Scientist: The target is Elongation factor 1-beta: MAVAAIITKIMPVSPDVDLSLIKQEAQKRMEHLGAKNISFEEKPIAFGLKAVMMKMAWPEEKDTNLVEDGLSSIPNVSSAQIEDYRRAFG

The starting binder is: GEEEDLSDDEFRALYRWLVRKFPRRSTEPLTPESMERFLERNPEYDEREAKIRRKFMRRLRRFLQ

Computed backbone of the complex, before any changes:
């Protein structure tokens, strides 16, 4: 089964959003879709606003629209965009 | 070298949030100048460097005209 390493940038709606809740829901939704090896980092942007950077192994057969749509619908998320997509070659 | 400019999604998130903080009942119209004065009066936002404010204001000026 082929996987891609993807990095997704998740923008919250405000600086006071609880990022742990976003991470928790993001992990749940992506695991349900078959993603594995999920990890998160926070990236400071400006004015106290931080992006959540989500890394995961994504099954190549599945449409990446499922990632962006599934993550952007999380409460208090302003947007979710894939920033890096790399196939695993073996 | 300096970091890259704000991406479109970063700018839009900041803009939406800051516009909600801009006084709703102010007779002052939203302009780059009025937003700059608002930011100067509200230092509680964790803005450490003038570079970041300038990046945002540059994008805002182009967005508003």
């Amino acid at each position: 089964m082929a996987v891609a390493a993807i990095i997704t940038k998740i923008m919250p709606v405000s600086p006071d959003v609880d990022l742990s809740l976003i991470k928790q829901e993001a992990q749940k939704r992506m695991e349900h879709l078959g993603a594995k090896n999920i990890s998160f980092e926070e990236k400071p942007i400006a004015f106290g606003l931080k992006a959540v950077m989500m890394k995961m192994a994504w099954p190549e057969e599945k449409d990446t629209n499922l990632v962006e749509d599934g993550l952007s619908s999380i409460p208090n998320v302003s947007s979710a965009q894939i920033e890096d997509y790399r196939r695993a070659f073996g | 070298g300096e970091e890259e400019d704000l991406s479109d999604d970063e700018f839009r998130a900041l803009y939406r949030w800051l516009v909600r903080k801009f006084p709703r009942r102010s007779t002052e119209p939203l302009t780059p100048e009025s937003m700059e004065r608002f930011l100067e009066r509200n230092p509680e936002y964790d803005e450490r460097e003038a570079k970041i404010r300038r990046k945002f204001m540059r994008r805002l000026r182009r967005f508003l005209q």

Every structure and effect here is computed, judged by a structure predictor's interface score with nothing measured in a lab.

What happens with W17Y, in the binder's first helix?

Colleague: Predicted binding is essentially unchanged. Tyrosine lies against target S14 and P15 as tryptophan does, so either aromatic ring seems able to cover that loop. Binder E47 loses its contacts with target F47 at no evident cost. The starting design remains the parent sequence, the best so far and the base for the next candidate.

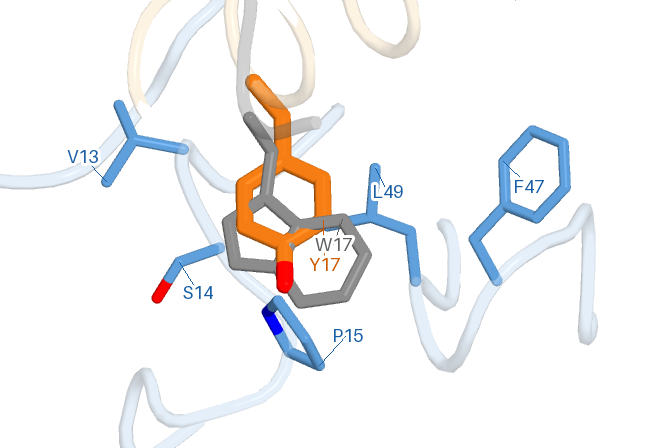
W17Y beside target S14, P15 and F47, with the old side chain gray, the new one orange and target residues blue. Here and below, any dashes link polar atoms that lie close in one sampled model; the discussion ignores those that don't recur across predictions.

Scientist: What about R53I, in helix 3?

Colleague: That swap is computed to be unfavorable and is dropped. Binder R53 has no consistent target contact, and the isoleucine variant cannot be placed reliably, so the contacts don't explain the loss.

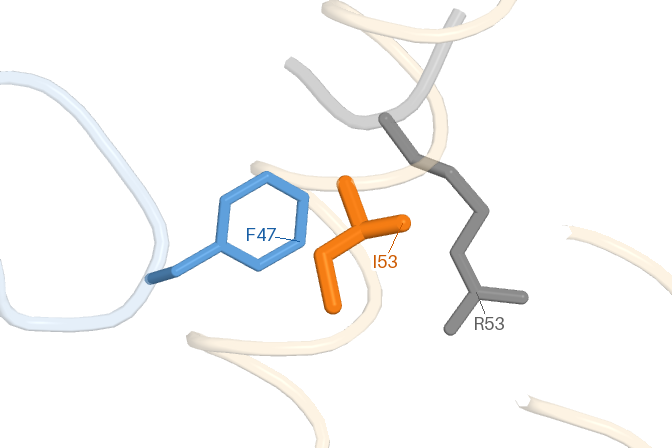
R53I near target F47, with the variant laid onto the earlier design's pose.

Scientist: How does L14W+Y45M+R53W fare?

Colleague: The modelled interface deteriorates sharply, and the parent sequence stays. Binder L14, in helix 1, originally nestles against target A46, F47 and L49, while the binder's loop residue Y45 only grazes target F47 and R53 has no regular partner. The candidate has no dependable binding geometry. Tryptophan may be too bulky at position 14, but the three swaps can't be separated.

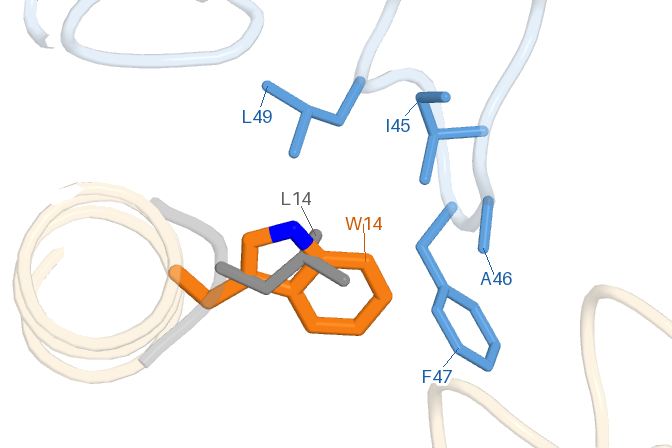
L14W with target I45, A46, F47 and L49.

Scientist: And P43F, in the binder loop between helices 2 and 3?

Colleague: Predicted binding is much stronger. Proline makes no lasting target contact, whereas phenylalanine rests against target F47. Binder W17, I52 and R53 also gain contact with that ring, while binder L14 and E47 lose theirs. The likely benefit is fuller burial of a hydrophobic target side chain, now with another aromatic partner. This becomes the parent sequence.

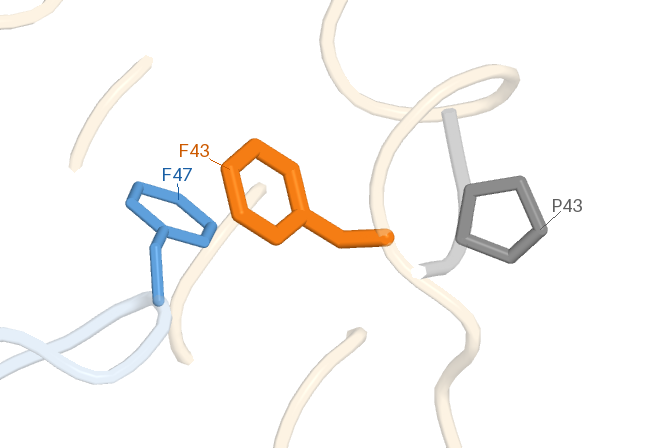
P43F with target F47.

Scientist: What does W17Y do on this background?

Colleague: It comes out about level by the score. Tyrosine keeps target S14 and P15 but lacks the larger tryptophan's contact with target F47. Binder I52 also leaves that ring, and binder R16 gains a hydrogen bond to the backbone of target S78. These differences seem minor or offsetting, and W17 is retained.

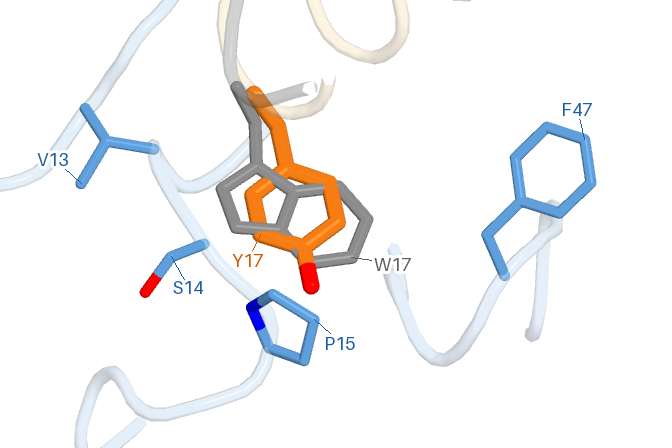
W17Y with target V13, S14, P15 and F47.

Scientist: What comes of S7E+E10Y+F56Y?

Colleague: Predicted binding is greatly reduced, so none is kept. In the parent sequence, loop residue S7 hydrogen-bonds to target K9, E10 in helix 1 forms salt bridges with target K9 and K43, and F56 in helix 3 touches target F47. The candidate's placement is too uncertain to read. Removing a negative charge paired with two lysines is a plausible cause, though it isn't tested alone.

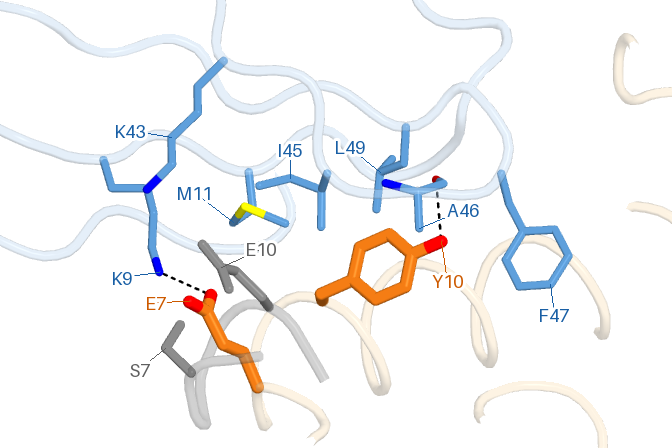
E10Y and S7E with target residues including K9, M11, K43 and I45.

Scientist: How about E3R+L14I+R53K?

Colleague: It is inferior by the score and is set aside. Binder E3, in the opening loop, has no fixed partner, but arginine there brings a positive charge near target K43, which may repel it. Isoleucine at 14 keeps target A46 and trades target L49 for F47, while lysine at 53 preserves the contact with target F47. Either charge or altered packing could be responsible.

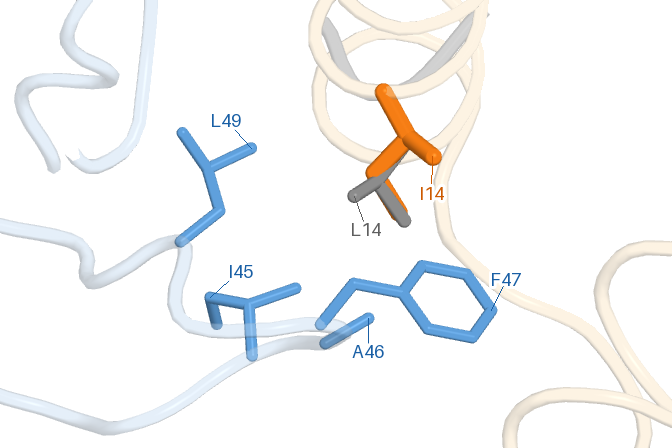
L14I with target I45, A46, F47 and L49.

Scientist: What is the result for E3L+A13P+F43V?

Colleague: It is computed to be highly unfavorable, and the parent sequence stands. The binder shifts: its new L3 meets target I45 and A46, position 13 moves from target M11 to target V13 and S78, and valine at 43 loses target F47. Binder S7 and D9 both let go of target K9. Proline lacks a backbone amide hydrogen and may distort helix 1, though losing the aromatic ring could matter too.

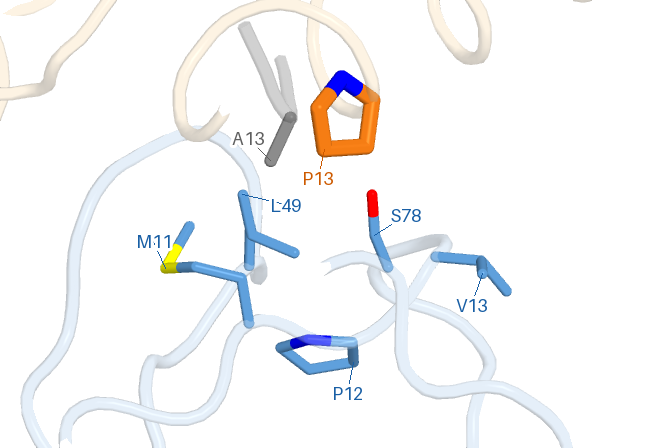
A13P with target M11, P12, V13, L49 and S78.

Scientist: And F43V+I52T+R62E?

Colleague: Predicted binding is weaker, so these are discarded. Valine at 43 does reach target F47 here, but offers less surface than phenylalanine. In helix 3, the more polar threonine at 52 keeps target A46 and loses F47, while position 62 has no stable target contact either way. Thinner hydrophobic cover over target F47 is a reasonable reading, despite a new hydrogen bond from binder E49 to its backbone.

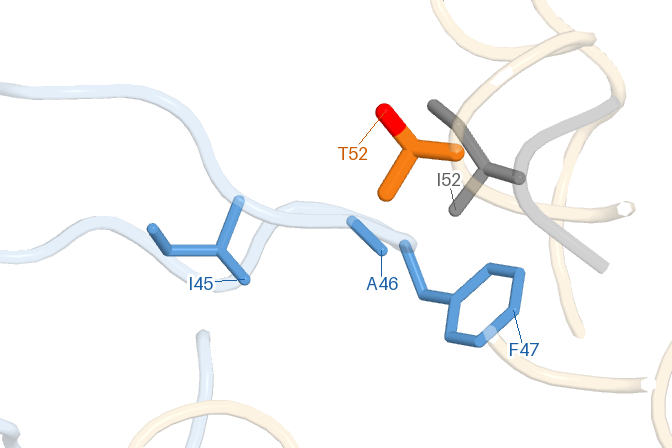
I52T with target I45, A46 and F47.

Scientist: What about D9S+A13Y+L14W, all in helix 1?

Colleague: The modelled interface deteriorates severely, and nothing carries forward. In the parent sequence, D9 pairs with target K9 and touches Q81, A13 sits against target M11, and L14 meets target A46 and L49. No trustworthy arrangement emerges for the candidate. Serine gives up the charge, and two large rings may overcrowd a closely fitting helix face.

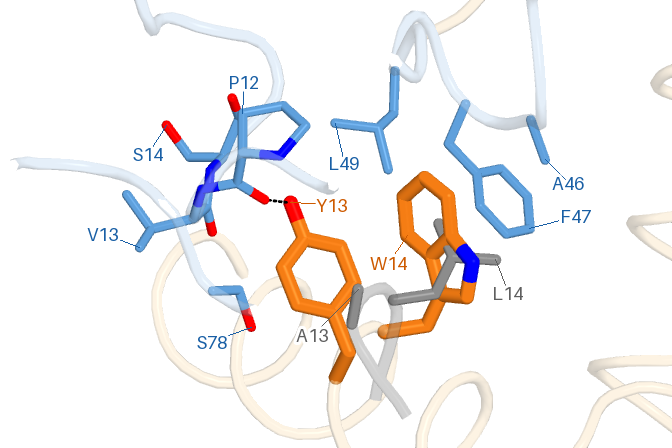
L14W and A13Y with target residues including V13, A46, F47 and L49.

Scientist: How does A13V+M35F+E44P compare?

Colleague: It is superior by the score and becomes the parent sequence. Where alanine touches only target M11, valine reaches target M11, V13 and L49, suggesting a better fill of this hydrophobic patch. Binder positions 35, in helix 2, and 44, in the following loop, make no persistent target contact before or after, but could influence the binder's shape, so valine can't take sole credit. Among other shifts, binder L14 regains target F47 and binder R16 loses its hydrogen bond to target S78.

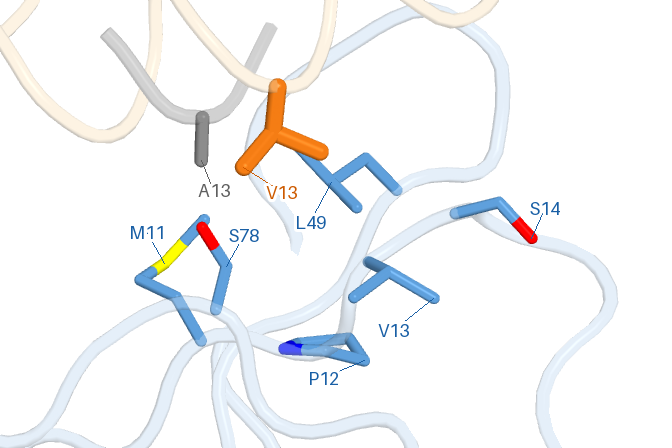
A13V with target residues including M11, V13 and L49.

Scientist: What does I52V do, in helix 3?

Colleague: Predicted binding stays about the same. Isoleucine now only brushes target I45 and A46, and valine settles against target I45. The position seems peripheral enough to spare a carbon. The parent sequence keeps I52.

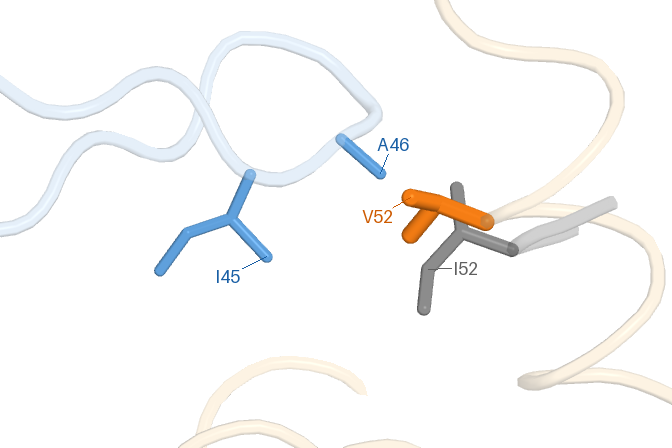
I52V with target I45 and A46.

Scientist: And L14V, in helix 1?

Colleague: The swap is computed to be roughly neutral, so L14 stays. The shorter valine holds target F47 but gives up target A46 and L49. Nearby contacts rearrange: binder D9 gains target Q81, for example, while binder S7 loses target K9. Position 14 apparently tolerates a smaller aliphatic side chain.

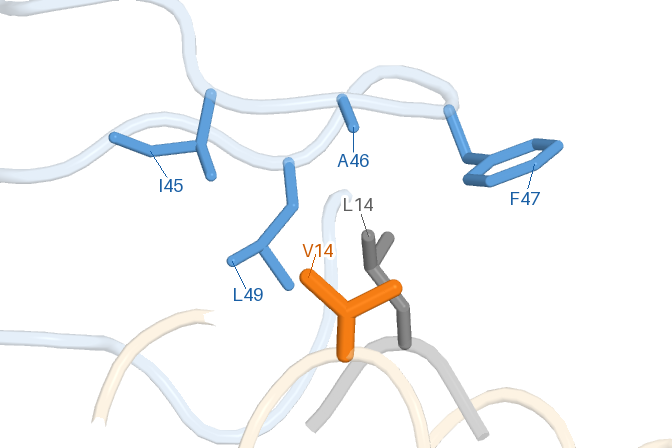
L14V with target I45, A46, F47 and L49.

Scientist: What happens with W17Y+F43A+E49Q?

Colleague: Predicted binding is far weaker, and the candidate is dropped. Tyrosine at 17 keeps target P15 but loses S14, and alanine at 43 hardly reaches target F47. Binder E49, in helix 3, lies against target A46 and hydrogen-bonds to the F47 backbone, whereas glutamine only skims that area. Since W17Y alone is neutral on earlier backgrounds, the other two swaps are the likelier causes.

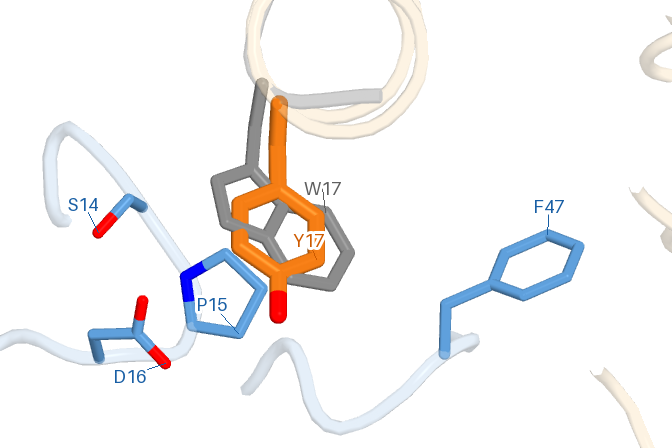
W17Y with target S14, P15, D16 and F47.

Scientist: How about E4D+K21L+P23A?

Colleague: The modelled interface improves, and all three enter the parent sequence. The contacts offer little explanation. Shortening binder E4 in the opening loop removes a salt bridge to target K43, and binder positions 21 and 23 engage the target in neither version. Binder W17 regains target F47, while binder D9 loses a hydrogen bond to target S79. Leucine and alanine may steady the end of helix 1, but that is conjecture.

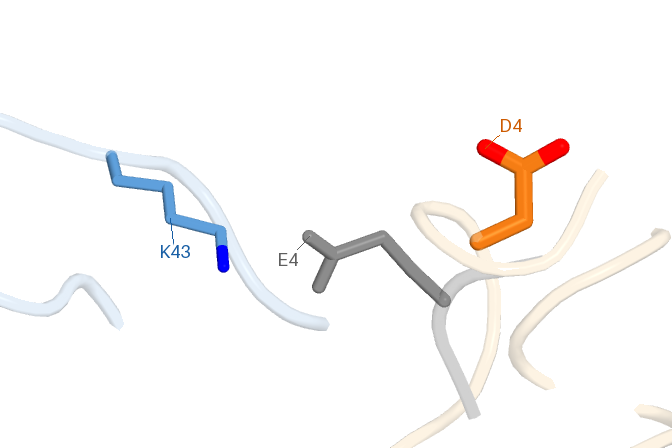
E4D with target K43.

Scientist: What does E49Q do by itself?

Colleague: Predicted binding is reduced, so E49 is retained. Glutamate contacts target A46 and hydrogen-bonds to the backbone of target F47, while glutamine bonds to the A46 backbone instead. The two are nearly the same size, which suggests that the carboxylate's charge or its pair of acceptor oxygens suits this target turn better than an amide.

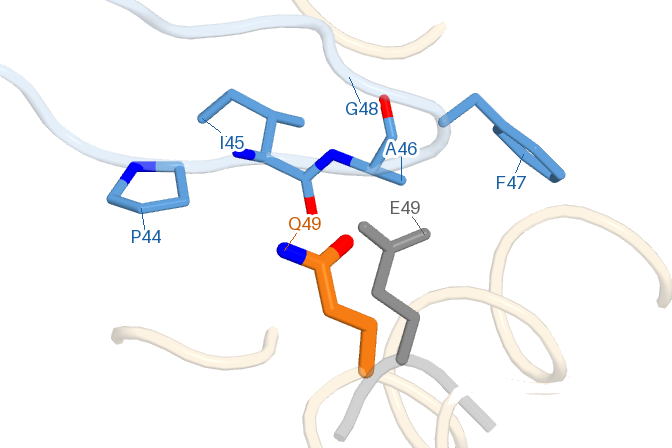
E49Q with target P44, I45, A46, F47 and G48.

Scientist: And F43V+E49Q+K51A?

Colleague: That candidate is markedly inferior by the score and isn't adopted. Valine at 43 still touches target F47, and glutamine at 49 keeps the hydrogen bond to its backbone here, so that bond alone seems insufficient. Position 51, in helix 3, has no settled target contact with either residue. Binder W17 and L39 both lose target F47, which suggests that the cluster around the ring loosens.

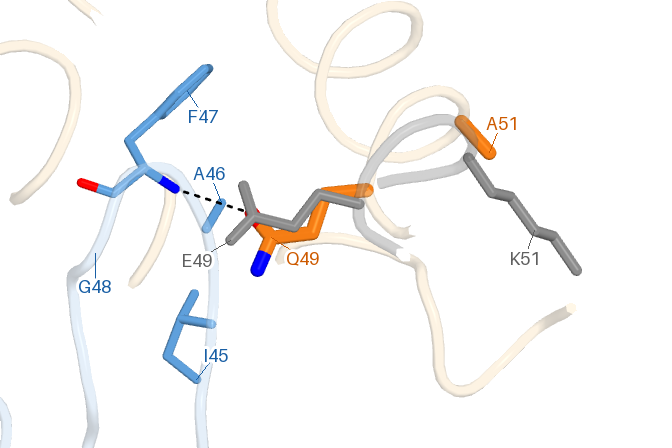
E49Q and K51A with target I45, A46, F47 and G48.

Scientist: Which design is best overall?

Colleague: The one carrying E4D+A13V+K21L+P23A+M35F+P43F+E44P. Its predicted binding is much stronger than the starting design's, and its interface is modelled with confidence.

Its sequence is: GEEDDLSDDEFRVLYRWLVRLFARRSTEPLTPESFERFLERNFPYDEREAKIRRKFMRRLRRFLQ

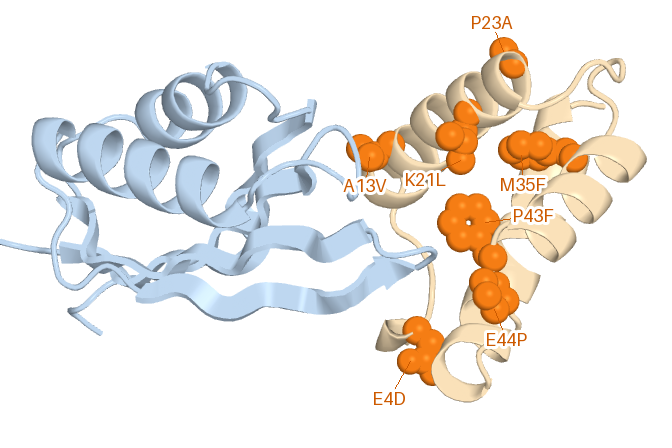
The final complex, with the target pale blue, the binder pale orange and side chains that differ from the start as orange spheres.

Scientist: What does this target want from a binder?

Colleague: Above all, the predictions favor enclosing target F47. Binder L14, W17, L18, L39, F43, R53 and F56 surround it, and phenylalanine at 43 is the one gain traced to a single swap. Glutamate at binder 49 bonds to the backbone there and is preferred over glutamine.

Along helix 1, they favor a compact hydrophobic residue such as valine at 13, facing target M11, V13 and L49, then leucine or valine at 14, and tryptophan or tyrosine at 17 over target S14 and P15. The acidic binder residues D9 and E10 pair with target K9, helped by a hydrogen bond from binder S7, and E10 also reaches target K43.

They disfavor isoleucine at binder 53. On the less certain evidence of combined swaps, they also argue against small side chains at binder 43, bulky rings at 13 or 14, proline at 13, removing the acids at 9 and 10, and placing a positive charge near target K43.